Researcher: The target is the hydrogenase nickel incorporation protein HypA/HybF from Actinomycetota, and the binder is a 76-residue minibinder.

Target sequence: MTVPHRDSPGAPAPVDGNALAGPLGEVFAVDVTAAIGRCANCGLTGPVAALRVYDRAPGMVARCPGCDHVVLRLVRTPDAAWLDLTGAVSLHIQLPPAEAT

Starting design: SPAEWFLIIFNIKVPEVKGVGEFSVDLILEERHGGVERILLAKTIEANSREAFTEAQREFLRRAQEIFRAVEAARQ

Modelled complex:
């Protein structure tokens, strides 16, 4: 028997940041799940894919794995669409090199 | 030792209500080579539609590829 995590028992488990790829792909021309983000609250850097994503109708909330503050909120409804990145200082994406030939 | 290059995305705004407001973002193309970082291209994109916003990003990326190729060619 393993000891339960300190998270609340019975709470829905978060998914990783790859769940954001589809919704964010409608706004960005690049796959930002490959980006390295910097948390505006604690300064932790890490991939967007490592964010803890919670499905909260009408959208998604992504939290910093280090401090649990909201880094990104995405809302998509028939009448509204918005993206809140105020929890991130910036996103950095390494681009593929120019064609090798 | 190969050159690496990065897209930096910041100051993004996406309309909260359909048909109201503008899309905007600041983009930087940064090269990292030999421990040195330099800015190769910078642009603020503003657009009134998602389609125009996405297309402007693609144009920035196309231009970034051209600049990267020119920089690499100059090193030969």
């Amino acid at each position: 028997m393993t000891v339960p995590h300190r998270d609340s028992p019975g709470a829905p488990a978060p998914v990783d940041g790859n769940a954001l790829a589809g919704p964010l792909g409608e706004v960005f021309a690049v796959d930002v799940t490959a980006a390295i983000g910097r948390c505006a609250n604690c300064g932790l850097t890490g991939p967007v894919a490592a964010l803890r994503v919670y499905d909260r109708a009408p959208g998604m909330v992504a939290r910093c794995p280090g401090c649990d503050h909201v880094v990104l909120r995405l809302v998509r409804t028939p009448d509204a669409a918005w993206l809140d990145l105020t929890g991130a200082v910036s996103l950095h994406i390494q681009l593929p090199p120019a064609e090798a030939t | 030792s190969p050159a690496e290059w990065f897209l930096i995305i910041f100051n993004i705004k996406v309309p909260e209500v359909k048909g109201v407001g503008e899309f905007s973002v600041d983009l930087i193309l940064e090269e990292r080579h030999g421990g040195v970082e330099r800015i190769l291209l910078a642009k603020t994109i503003e657009a009134n539609s998602r389609e125009a916003f996405t297309e402007a990003q693609r144009e920035f990326l196309r231009r970034a590829q051209e600049i990267f190729r020119a920089v690499e060619a100059a090193r030969q």

How does the starting design sit on the target?

Modeller: All structures and outcomes here are computed predictions, with no experimental measurement behind them. The binder's first strand pairs with the target's backbone, W5, L7 and I9 hydrogen bonding to target L95, I93 and L91. Binder I12, in a loop, touches target F28 and L85, while V14 and E16 on the second strand meet target L83 and W82. The binder's helix lays R50, F53, Q57 and L61 along target E26 to V30, and its F68 reaches target P97.

Researcher: What does L7I do in the first strand?

Modeller: It performs about the same in silico, so the start remains the running best. Isoleucine keeps the backbone hydrogen bond to target I93 and the contact with L95, but gives up leucine's packing against V30 and I93. New contacts elsewhere, including binder I9 against target I93, may compensate.

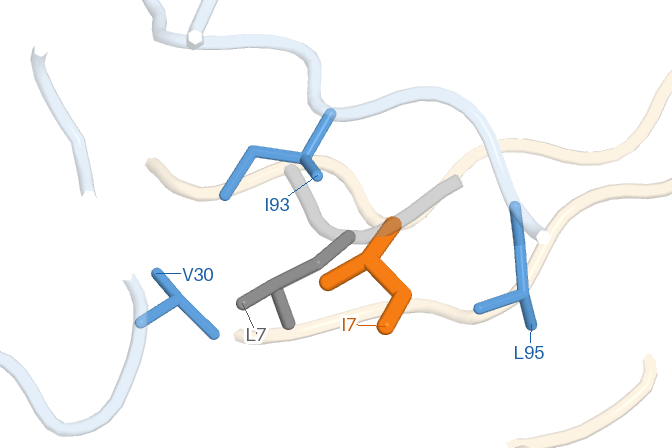
L7I beside target V30, I93 and L95, with the old side chain gray, the new one orange and the target's residues blue. Each close-up shows one of several predicted models, with close polar atoms joined by dashes; the discussion ignores those that don't recur across predictions.

Researcher: And I8L, next door?

Modeller: That variant underperforms badly in silico and is dropped. Binder I8 rests against target H92, and with leucine there is no reliable placement of the binder. Beta-branched residues such as isoleucine favor strands, which may matter at this position.

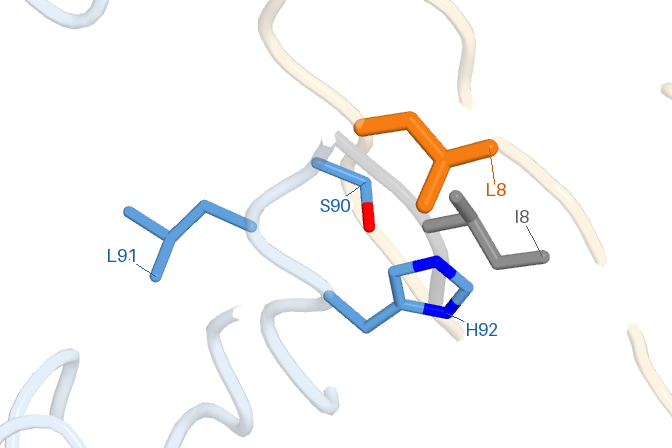
I8L with target S90, L91 and H92.

Researcher: What about Q57V in the helix?

Modeller: It is expected to hurt greatly, so glutamine stays. Binder Q57 hydrogen bonds to the backbone of target V27 and A29 and lies against F28 and A29. Valine's short, nonpolar side chain cannot make those bonds, a plausible reason why the modelled complex becomes uncertain.

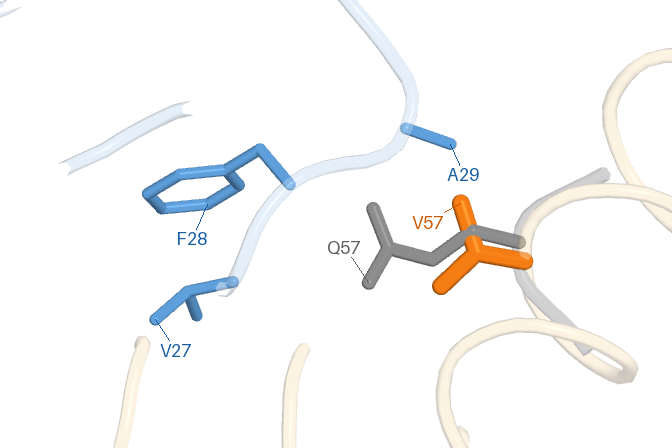
Q57V laid onto the earlier design's pose, with target V27, F28 and A29.

Researcher: How does F53I fare, one helical turn earlier?

Modeller: It underperforms the running best by a wide margin in silico. Binder F53 covers target V27, whereas the isoleucine variant finds no convincing docked arrangement. A smaller, branched side chain may be unable to fill the ring's place.

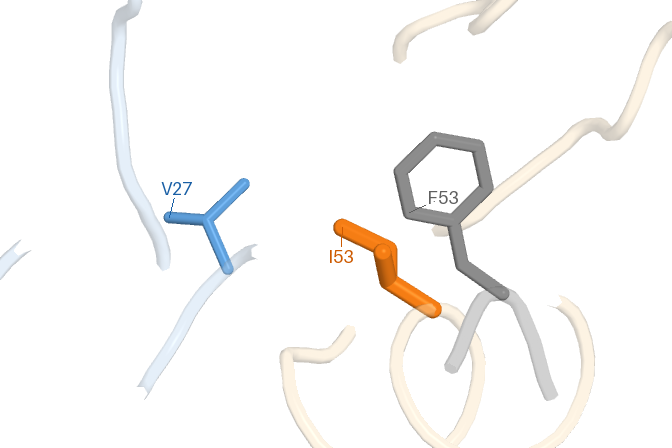
F53I with target V27.

Researcher: Suppose E16V in the second strand comes together with F53S.

Modeller: The pair is expected to hurt severely and is not kept. Binder E16 and F53 originally touch target W82 and V27, but this variant's position is too uncertain to read contacts from. Losing the aromatic ring would fit the F53I result, although E16V could also contribute.

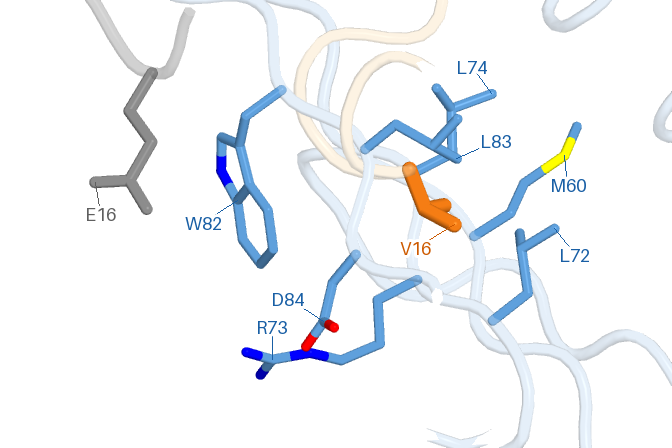
E16V laid onto the earlier design's pose, with target residues including W82, L83 and D84.

Researcher: What happens with P15E, also in the second strand?

Modeller: This variant outperforms the start in silico and becomes the running best. Proline only grazes target A81 and W82, while glutamate settles against W82. Its neighbors gain backbone hydrogen bonds, binder V14 with target L83 and binder E16 with target A81. Proline restricts the backbone and suits strands poorly, so its removal probably lets this strand pair with the target.

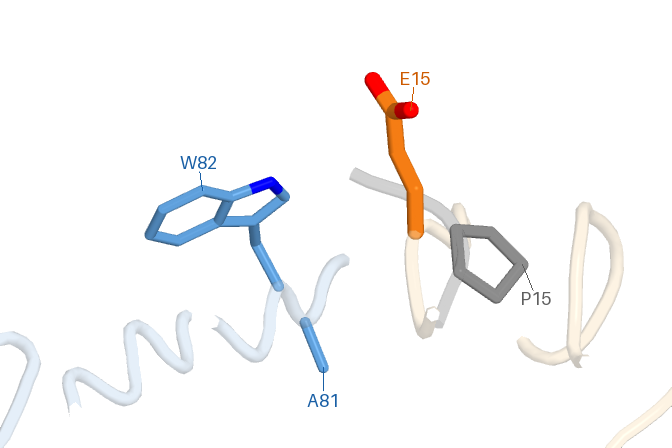
P15E with target A81 and W82.

Researcher: From there, what do F10H in the first strand and Q57W do?

Modeller: Together they underperform heavily in silico. Binder F10 lies against target S90, which histidine hardly reaches. Tryptophan still touches target F28 and A29 but lacks glutamine's hydrogen bonds, and binder F53 loses target V27. Bulk seems a poor substitute for those bonds, though the mutations' effects cannot be separated.

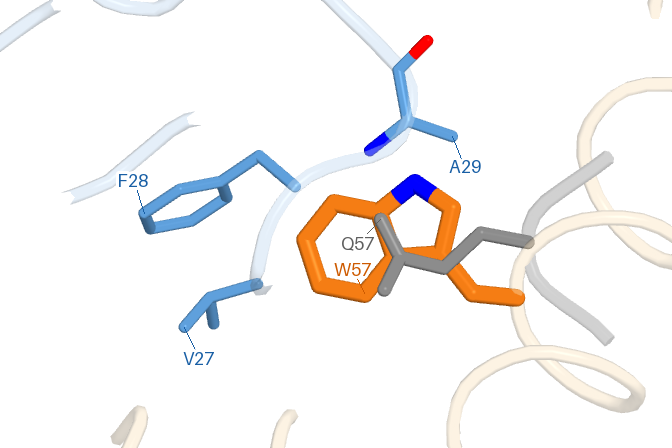
Q57W with target V27, F28 and A29.

Researcher: And smaller side chains in the helix, Q57S with F68V?

Modeller: They are expected to hurt a great deal, leaving the running best unchanged. Serine is polar but apparently too short to reach the target backbone as glutamine does, and it holds no lasting contact. Binder F68 touches target A98 in the running best, while valine merely brushes L95. Either loss could matter.

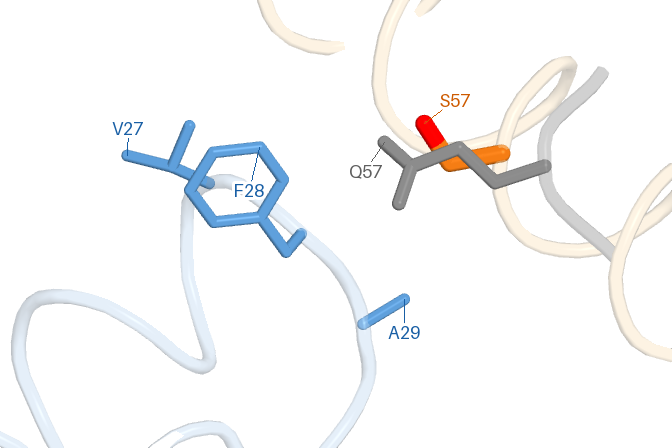
Q57S with target V27, F28 and A29.

Researcher: What about changing both strands, with L7D and E15I?

Modeller: In silico, the variant underperforms sharply. It has no dependable binding arrangement, whereas before, binder L7 nestles among target V30, I93 and L95, and binder E15 meets target W82. Burying aspartate's charge in that hydrophobic patch is a likely cost, but E15I may share the blame.

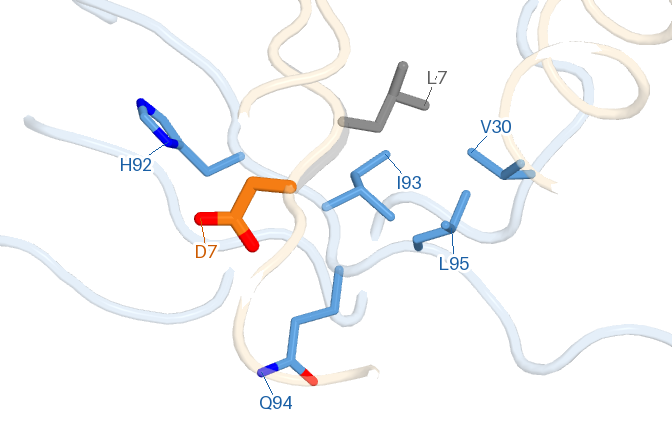
L7D with target V30, H92, I93, Q94 and L95.

Researcher: How does E16H do with R50I in the helix?

Modeller: The predicted result is a tie, and neither is carried forward. Histidine retains glutamate's packing and backbone hydrogen bond with target A81, a bond that needs no particular side chain. Isoleucine removes a positive charge near target R76 and touches V27. Binder T54 also gains target V27 while binder E72 loses target A98, with no evident net benefit.

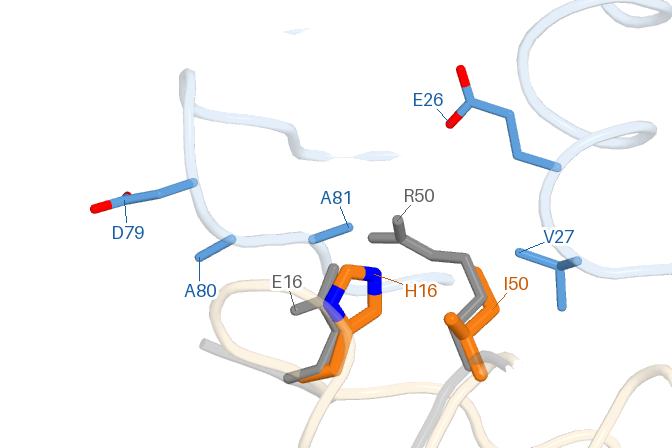
E16H and R50I with target E26, V27, D79, A80 and A81.

Researcher: What comes of I12V in the loop and T54K in the helix?

Modeller: They are expected to help, and both join P15E in the running best. Valine keeps target F28 and L85 while letting go of L83. Threonine scarcely meets the target, but lysine stretches along E26 and V27 and hydrogen bonds to the backbone of G25. That reach may outweigh the packing lost by binder E16 and E72, although no variant isolates T54K.

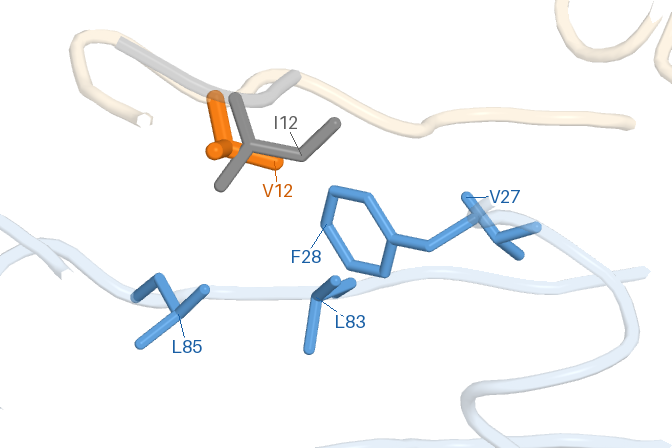
I12V with target V27, F28, L83 and L85.

Researcher: What if E4N, early in the first strand, accompanies Q57V?

Modeller: That combination underperforms by a large margin in silico. Asparagine gains a hydrogen bond to target Q94, which binder E4 now only skims. However, valine loses the bonds to target V27 and A29, and binder K54 loses its bond to target G25. This agrees with the result for Q57V alone.

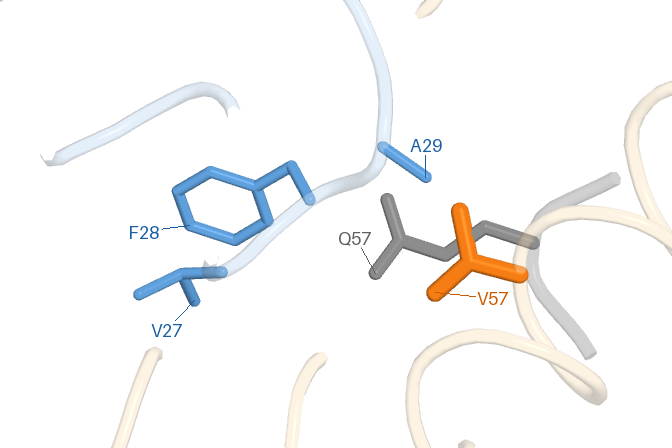
Q57V with target V27, F28 and A29.

Researcher: And V14I with E15Y in the second strand?

Modeller: Little change is expected, so the running best stands. Like valine, isoleucine touches target V27 and L83 and keeps the backbone bond to L83. Tyrosine takes over glutamate's contact with target W82. This suggests that P15E owes more to removing proline than to adding a charge.

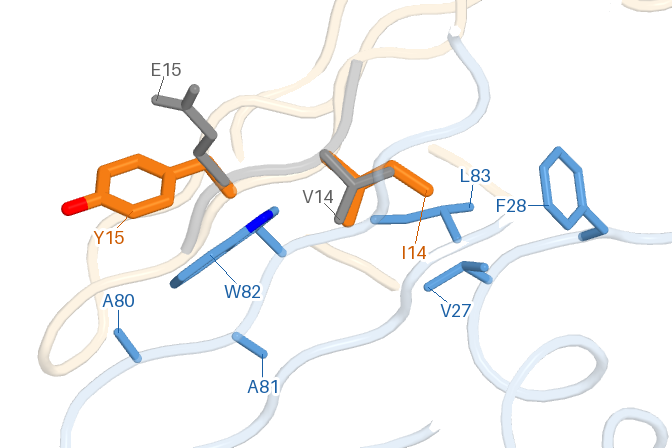
V14I and E15Y with target V27, F28, A80, A81, W82 and L83.

Researcher: What does F6L do in the first strand?

Modeller: It comes out roughly level in silico and is not adopted. Leucine leans on target Q94 just as phenylalanine does, so an aromatic ring appears unnecessary here.

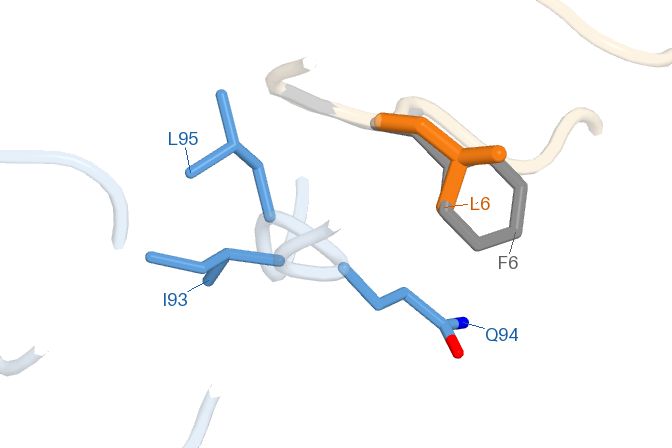
F6L with target I93, Q94 and L95.

Researcher: How about E4Q with V12L?

Modeller: This pair is expected to hurt and is set aside. Glutamine, like glutamate, makes only glancing contact with target Q94. Leucine keeps target F28 and L85 and adds L83, while binder I9 gains target F28. These contacts do not explain the decline.

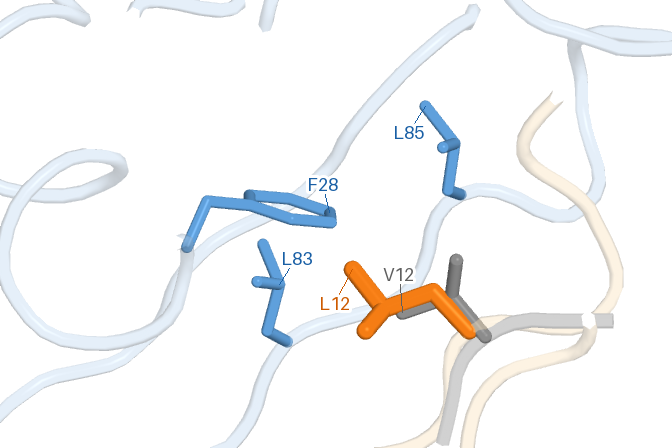
V12L with target F28, L83 and L85.

Researcher: What about L7M together with R50H?

Modeller: The variant about matches the running best in silico and does not replace it. Methionine, also hydrophobic, preserves leucine's contacts with target V30 and L95 and the backbone bond to I93. Histidine largely gives up arginine's contact with target E26, while binder I9 and L61 pick up target F28 and L95, perhaps balancing the loss.

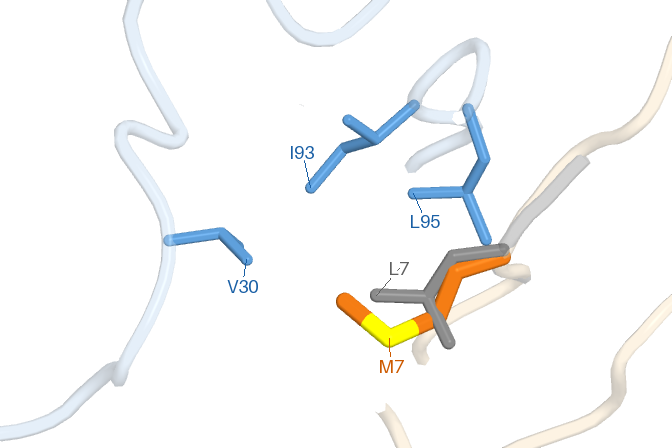
L7M with target V30, I93 and L95.

Researcher: How do F10K and F68I fare?

Modeller: They outperform the running best in silico, and both are kept. Lysine maintains phenylalanine's contact with target S90, and may suit that polar neighbor better. Isoleucine holds target P97 and A98 and adds the hydrophobic L95. Nearby, binder E72 now lies against target P97 and A98 and hydrogen bonds to the A98 backbone. The helix may fit this loop more closely, but the credit belongs to the pair.

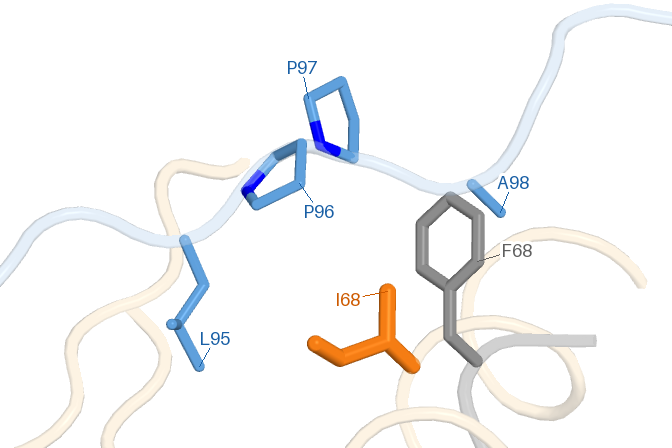
F68I with target L95, P96, P97 and A98.

Researcher: And Q57N with L61G in the helix?

Modeller: Those are expected to hurt substantially and are not kept. Asparagine has glutamine's amide on a shorter arm and loses its hold on target V27 to A29. Glycine abandons leucine's contact with target V30 and may also loosen the helix. Binder R50 and K54 lose contacts too, and gains in the loop and second strand apparently do not make up for it.

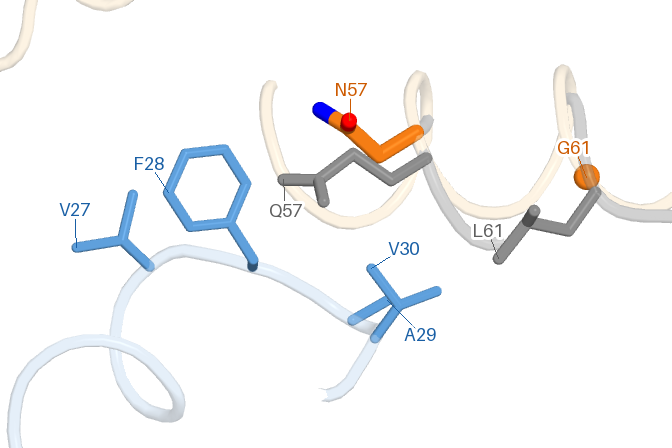
Q57N and L61G with target V27, F28, A29 and V30.

Researcher: Which design is best overall?

Modeller: The one carrying F10K, I12V, P15E, T54K and F68I. It far outperforms the start in silico, and its interface is predicted with confidence.

Final design: SPAEWFLIIKNVKVEEVKGVGEFSVDLILEERHGGVERILLAKTIEANSREAFKEAQREFLRRAQEIIRAVEAARQ

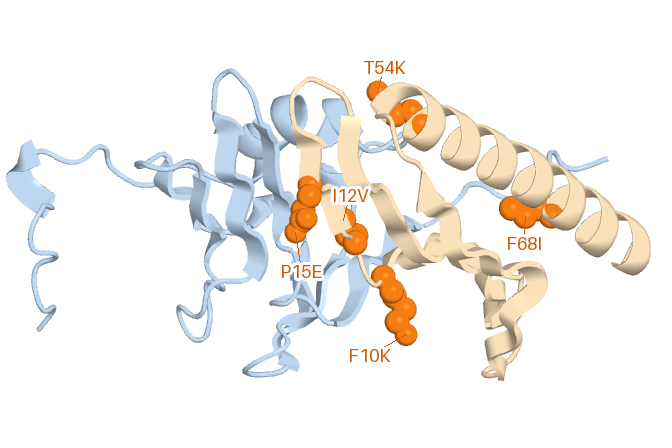
The whole final complex, with the target pale blue, the binder pale orange and side chains that differ from the start as orange spheres.

Researcher: What does this target want from a binder?

Modeller: The predictions favor backbone pairing along both binder strands, the first with target L91 to L95 and the second with target D79 to L83. On the binder, they favor a hydrophobic side chain at 7, where leucine, isoleucine and methionine all serve, and isoleucine over leucine at 8. Position 14 accepts valine or isoleucine, and 15 accepts glutamate or tyrosine against target W82. Binder positions 6, 16 and 50 also show some tolerance.

In the binder's helix, they favor glutamine at 57 to reach the backbone of target V27 and A29, since every variant replacing it underperforms heavily in silico. Phenylalanine is preferred at 53 against target V27. Valine at 12, lysines at 10 and 54, leucine at 61 and isoleucine at 68 are favored too, though only on the evidence of paired mutations. The predictions argue against proline at 15 and against losing the ring at 53 or the long amide at 57, and less certainly against aspartate at 7 or glycine at 61.